User: The target is a DNA-binding helix-turn-helix protein from Corynebacterium: MLNIMGSRSRNDVGAFGKIVAEILNDARLNHNVSQLQLQESTGISQSQLSKQLRGIRAINLDELEAICATLSISVKEVLILAEAKLDATRKA

The starting nanobody, numbered sequentially along its chain, is: QVQLVESGGGSVQAGGSLRLSCAASGYIGSIVVLGWFRQAPGKEREGVAALLINLGITYYADSVKGRFTVSLDNAKNTVYLQMNSLKPEDTALYYCAAAEKYSYDQLDPGSYDYWGQGTQVTVSA

Computed backbone of the complex, before any changes:
Amino acid sequence: MLNIMGSRSRNDVGAFGKIVAEILNDARLNHNVSQLQLQESTGISQSQLSKQLRGIRAINLDELEAICATLSISVKEVLILAEAKLDATRKA
Amino acid sequence: QVQLVESGGGSVQAGGSLRLSCAASGYIGSIVVLGWFRQAPGKEREGVAALLINLGITYYADSVKGRFTVSLDNAKNTVYLQMNSLKPEDTALYYCAAAEKYSYDQLDPGSYDYWGQGTQVTVSA
């Protein structure tokens, strides 16, 4: 029996996660924070951050909070913006 | 109800600088995006810059990147557009705008709820 697609076989970053990653990277760039500086503050390796901020690797909730704390931005506001972008995409 | 009043427009020679101001008043607590737009004669209104107030994210039209800077003075409820290295192509009526909701493209004028009356910027060769 073939594995049912999407059960637990892959942990791909979906559309919402990619939008969140884009927002975080935009905020990082606007605050003039390097990925190395993010590593120093969050404890997340620069290699992992590079993949996460490009939307290739998932960002878990604790990592999201740590990144937002370093950038002095609200997790709530990031998620509100992400929802607005996702909603607009699906209505097109 | 939100009121937006632009000021600081004027005439300047190419290569010069101007700083536009937009004073916001009324019920401004729900505003999440502040934007600057411009419209030259015979052209459509286009986005110039946007600031996402709570996220500190800014967006710029490619034609102004590196020359224009948007900023906010929370104490004065005033958003600024610093315009450096001005070109004749920057000649336009400049509008301040505000939005209560995020959108896909913060430089899309259709995403904004409130508009100022505009201030003229004229850049001579």
């Amino acid at each position: 029996m073939l594995n049912i697609m999407g059960s637990r076989s892959r942990n791909d970053v979906g559309a919402f996660g990619k939008i969140v990653a884009e927002i975080l990277n935009d905020a990082r760039l606007n605050h003039n924070v390097s990925q190395l500086q993010l590593q120093e503050s969050t404890g997340i390796s620069q290699s992992q951050l590079s993949k996460q901020l490009r939307g290739i690797r998932a960002i878990n909730l604790d990592e999201l909070e740590a990144i937002c704390a370093t950038l002095s931005i609200s997790v709530k506001e990031v998620l509100i913006l992400a929802e607005a972008k996702l909603d607009a995409t699906r209505k097109a | 109800q939100v009121q937006l009043v632009e000021s600081g427009g004027g005439s300047v020679q190419a290569g010069g600088s101007l700083r536009l101001s937009c004073a916001a008043s009324g019920y401004i607590g729900s505003i999440v995006v502040l934007g600057w737009f411009r419209q030259a004669p015979g052209k459509e209104r286009e986005g110039v810059a946007a600031l996402l107030i709570n996220l500190g994210i800014t967006y710029y039209a490619d034609s102004v990147k590196g020359r224009f800077t948007v900023s906010l003075d929370n104490a004065k409820n005033t958003v600024y557009l610093q315009m450096n290295s001005l070109k004749p192509e920057d000649t336009a009526l400049y509008y301040c705008a505000a939005a209560e909701k995020y959108s896909y493209d913060q430089l899309d004028p259709g995403s904004y709820d409130y508009w100022g009356q505009g201030t003229q910027v004229t850049v001579s060769a």

All structures and binding outcomes here are computed predictions, not measurements.

What does V32K do in the binder's CDR1?

Model: It is predicted to stabilize the complex. V32 has no steady contact with the target, whereas the longer, positively charged lysine forms a salt bridge with target E77. Binder Y104 also gains packing against target K85. V32K enters the running best.

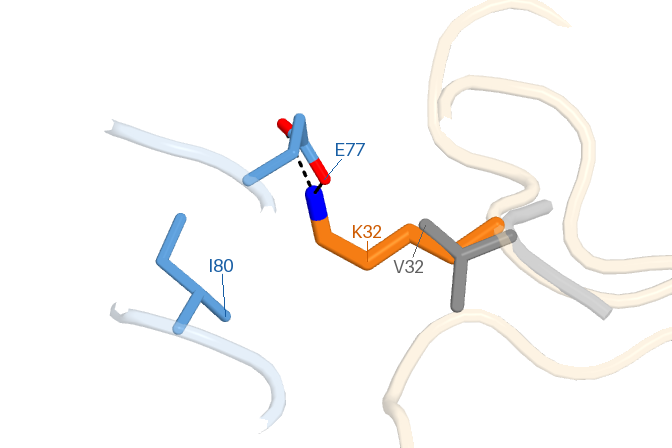
V32K near target E77 and I80, with the old side chain gray, the new one orange and target residues blue. Only one of the repeated predictions is pictured each time, with dashes for its possible hydrogen bonds; the text goes by what most predictions agree on, which may be fewer bonds.

User: What about Y102K in CDR3?

Model: Predicted binding is far weaker than for the running best. Y102 hydrogen-bonds to target E77 and packs against target I80 and L81; with lysine, no reliable binding pose emerges. A flexible, charged chain probably cannot replace a ring on that hydrophobic surface.

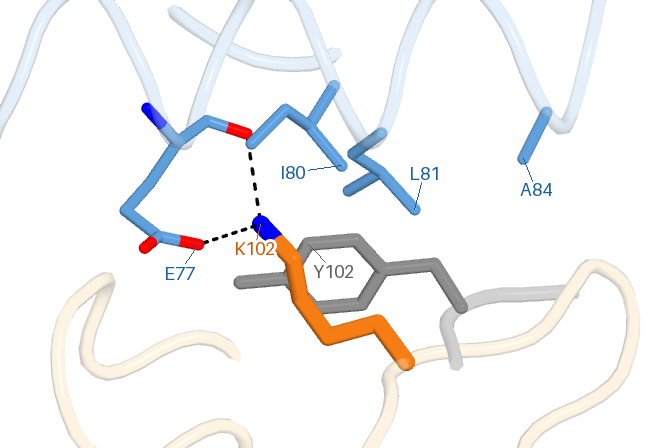
Y102K with target E77, I80, L81 and A84.

User: And Y102W?

Model: This is expected to hurt badly, and the binder's placement becomes uncertain. Tryptophan is aromatic but bulkier and lacks the hydroxyl, so the site may need tyrosine's particular shape and hydrogen bonding. Y102 stays.

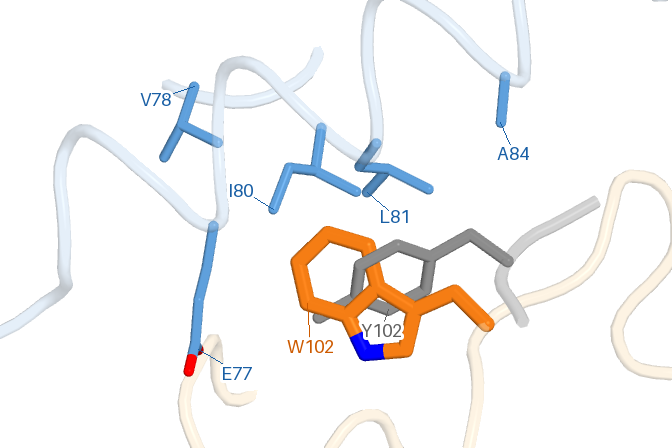
Y102W with target E77, V78, I80, L81 and A84.

User: What happens with L55N in CDR2 plus Y104W in CDR3?

Model: The pair is predicted to be very harmful and is dropped. L55 nestles against target I73, E77, V78 and L81, while Y104 packs against target K85 and A88 and makes a backbone hydrogen bond with K85. The variant has no dependable pose, and this trial cannot apportion the blame.

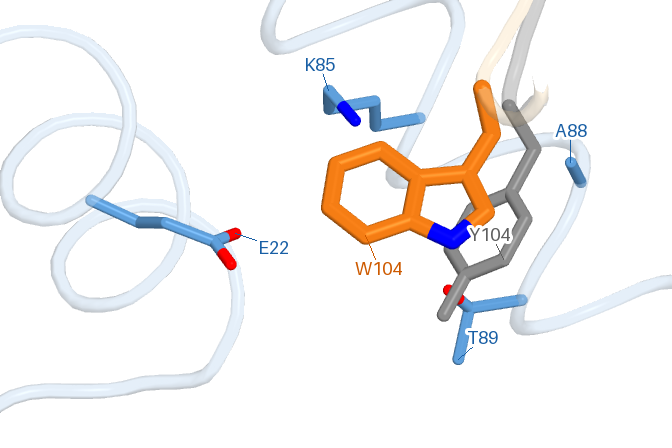
Y104W, with the variant laid onto the earlier design's pose, near target E22, K85, A88 and T89.

User: How about K32R with G56S in CDR2?

Model: Together they are predicted to be harmless, but no real improvement. Arginine keeps the salt bridge to target E77 and adds packing on target I80. G56 only grazes target N30 and H31, whereas serine rests against H31, and binder Y59 gains a hydrogen bond to target D26. Despite these additions, the running best stands.

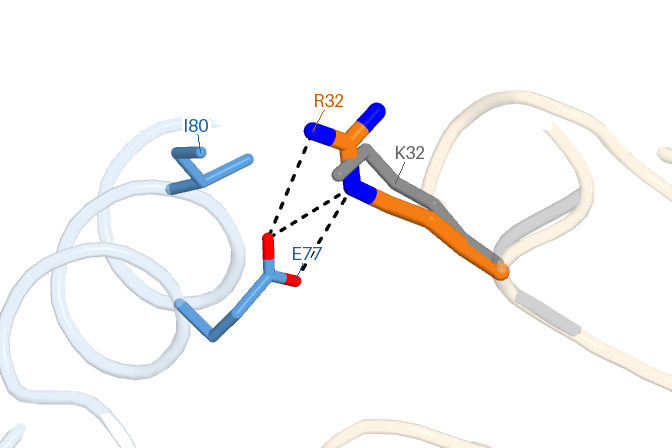
K32R beside target E77 and I80.

User: What does Y104F do?

Model: Predicted binding is essentially unchanged. Phenylalanine preserves both the backbone hydrogen bond with target K85 and the packing on K85 and A88, so the hydroxyl appears dispensable. The running best retains Y104.

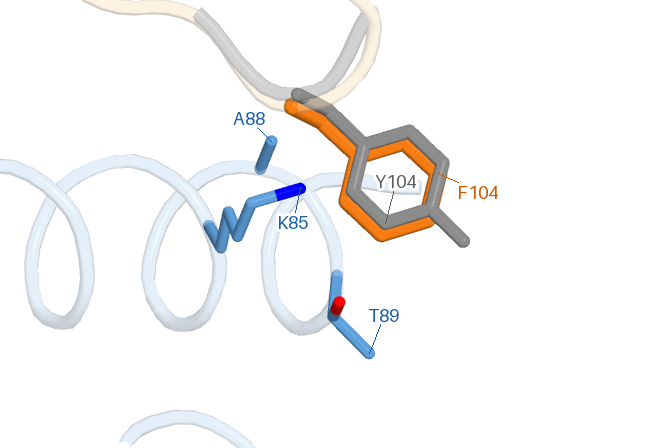
Y104F with target K85, A88 and T89.

User: And L55N by itself?

Model: It is predicted to destabilize the complex severely, leaving no trustworthy pose. Polar asparagine is probably a poor partner for target I73, V78 and L81, which leucine covers. This substitution alone could account for the earlier pair's result, so the effect of Y104W remains unknown.

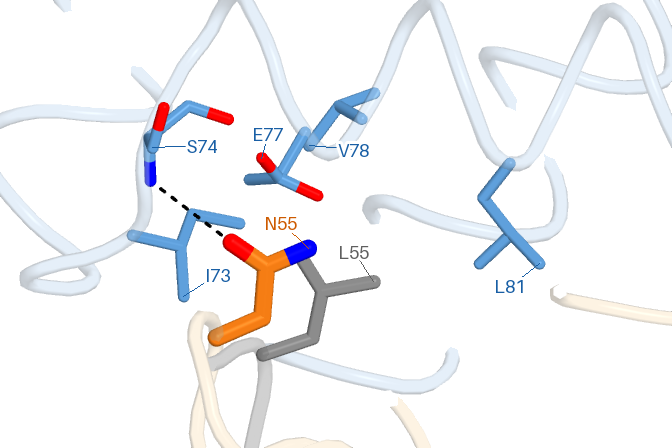
L55N with target I73, S74, E77, V78 and L81.

User: What about S103P in CDR3?

Model: The variant is predicted to bind worse. S103 merely brushes target L81 and K85, and proline makes no steady contact. Next door, binder Y104 loses its backbone hydrogen bond with K85, perhaps because proline constrains the loop. Serine stays.

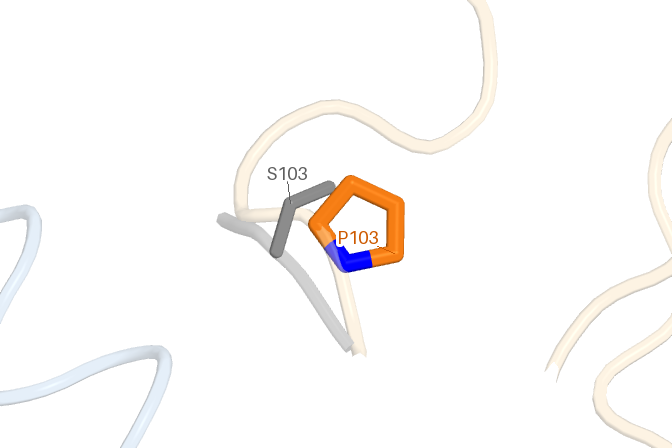
S103P, with no target residue close enough to be drawn.

User: How does N54K in CDR2 fare?

Model: It is expected to help, and joins V32K in the running best. Both asparagine and lysine pack against target E77, with no new salt bridge, so the contacts do not explain the gain. Extra positive charge near the glutamate is a plausible reason.

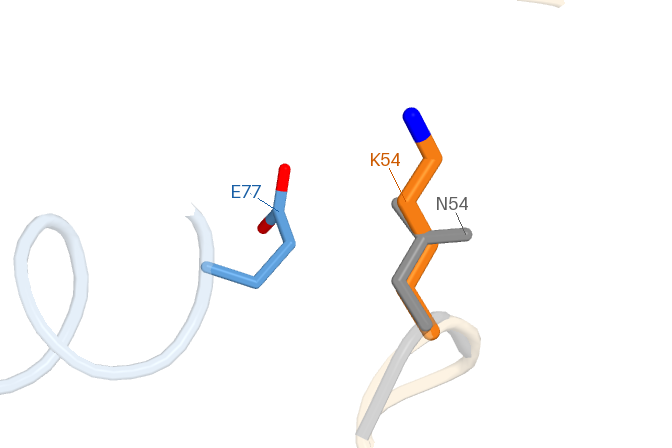
N54K beside target E77.

User: What about T58A and Y59I, both in CDR2?

Model: Predicted binding is stronger, and both are carried forward. Alanine gives up threonine's side-chain hydrogen bond to target N30 but keeps the backbone one. Y59 lightly touches target D26 and K85, while isoleucine has no lasting contact. These losses do not account for the improvement, and neither substitution can be credited alone.

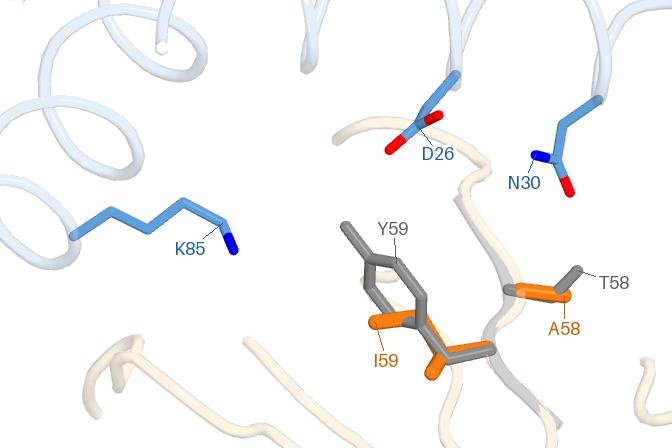
T58A and Y59I with target D26, N30 and K85.

User: What does G56S alone do to this running best?

Model: It is predicted to be harmful. Serine skims target N30 and H31 just as glycine does, so the contacts offer no explanation. Glycine's backbone freedom may suit this version of the loop, although the earlier design tolerated serine alongside K32R. G56 stays.

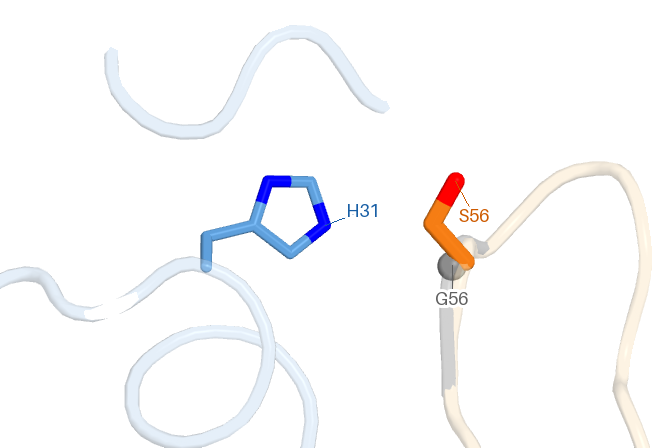
G56S near target H31.

User: And I57V in CDR2?

Model: Predicted binding is much weaker, so I57 is retained. Valine still lies against target D26 and A27, leaving the size of the drop unexplained. Being one carbon smaller, it may fill the space along that helix less snugly.

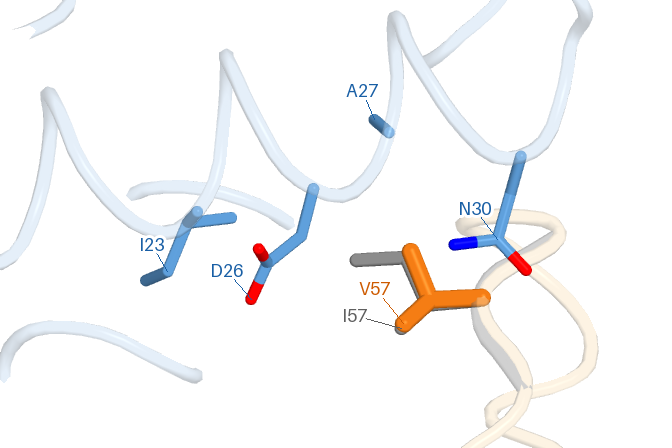
I57V with target I23, D26, A27 and N30.

User: What happens with L52V and I57T in CDR2?

Model: They are predicted to destabilize the complex greatly and are discarded. V52 loses leucine's packing on target L81, and T57 keeps target D26 but loses A27. Binder L55 also comes away from target V78 and L81. The smaller side chains seem to loosen the loop's hydrophobic fit, though their separate effects are unknown.

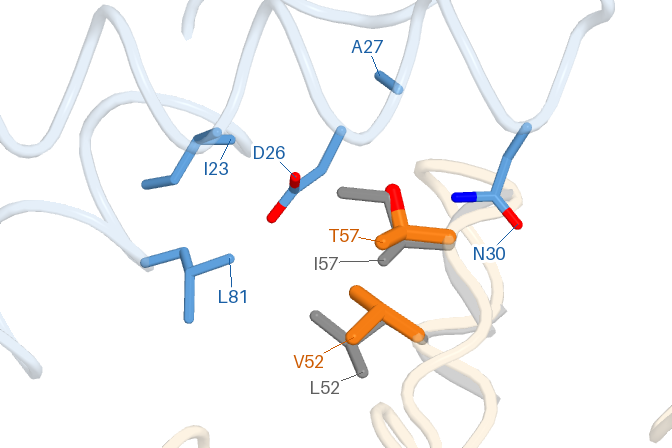
I57T and L52V with target I23, D26, A27, N30 and L81.

User: How about S103T?

Model: It is predicted to be neutral. Threonine adds a faint touch on target A84 to serine's slight contacts with L81 and K85. This position seems to accept either small polar residue, and the running best keeps serine.

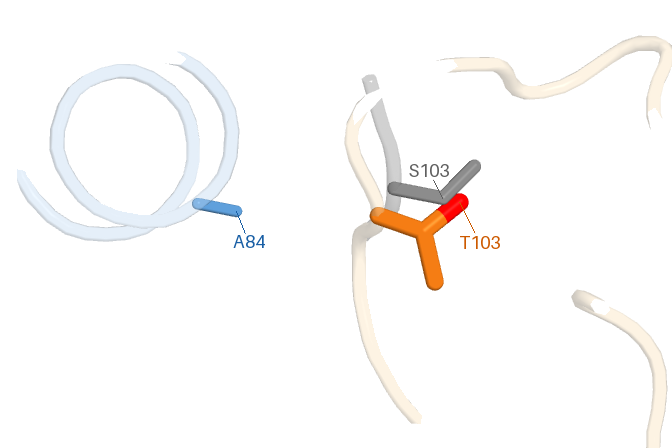
S103T near target A84.

User: What do L55W and I57Y do together?

Model: They are expected to hurt greatly and are not kept. L55 fits against target I73, E77, V78 and L81, and I57 against target D26 and A27, but with the aromatic replacements no credible pose is found. Either ring, or both, may be too bulky.

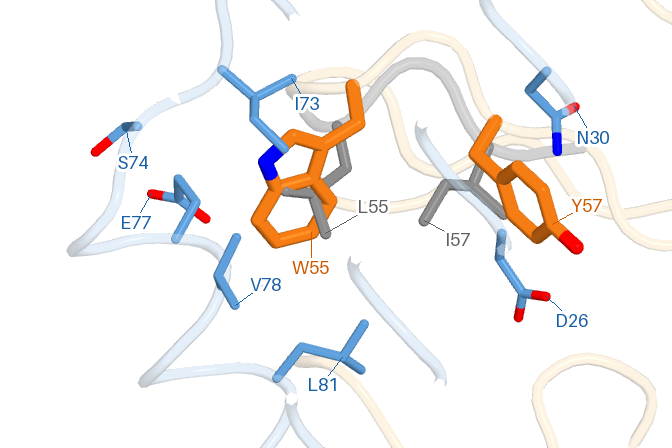
L55W and I57Y, laid onto the earlier design's pose, with target D26, N30, I73, S74, E77, V78 and L81.

User: And L55F with Y102S?

Model: This variant is predicted to bind far worse, with no well-defined pose. Phenylalanine may crowd leucine's site, while serine is probably too short to reproduce tyrosine's hydrogen bond to target E77 and packing on I80 and L81. The trial cannot separate these possibilities, and neither substitution is kept.

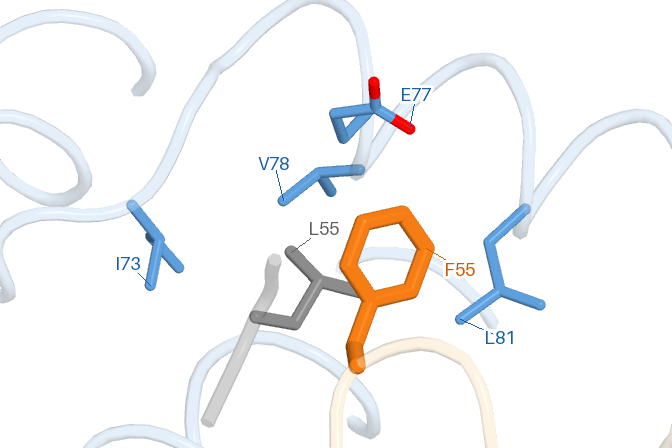
L55F with target I73, E77, V78 and L81.

User: Which design is best overall?

Model: The one carrying V32K, N54K, T58A and Y59I. It is predicted to bind far better than the start, with a confidently modelled interface. Its sequence is: QVQLVESGGGSVQAGGSLRLSCAASGYIGSIKVLGWFRQAPGKEREGVAALLIKLGIAIYADSVKGRFTVSLDNAKNTVYLQMNSLKPEDTALYYCAAAEKYSYDQLDPGSYDYWGQGTQVTVSA

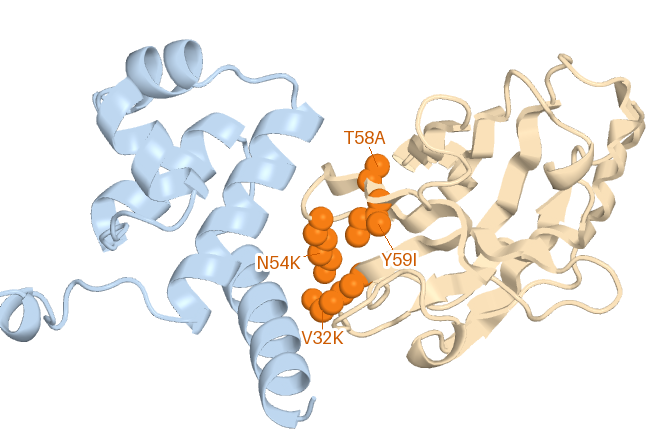
The whole final complex, with the target pale blue, the binder pale orange and side chains that differ from the start as orange spheres.

User: What does this target want from a binder?

Model: The predictions favor close hydrophobic packing on its helices, with positive charge around target E77. Binder K32 supplies a salt bridge there, as arginine also can, and K54 lies alongside. Binder L52 and L55 cover target L81, with L55 also reaching I73 and V78, while binder I57 fits against target D26 and A27. Position 102 favors tyrosine, which combines a hydrogen bond to target E77 with packing on I80 and L81.

Backbone hydrogen bonds link binder position 58 to target N30 and position 104 to target K85. Alanine serves at 58, at least alongside I59, and either tyrosine or phenylalanine at 104. Serine or threonine suits 103, and glycine is the safer choice at 56.

The predictions argue against proline at binder position 103, asparagine at 55, a smaller side chain at 57, and lysine or tryptophan at 102. Shrinking L52 or placing aromatic rings at 55 or 57 also looks risky, although that evidence comes only from paired substitutions.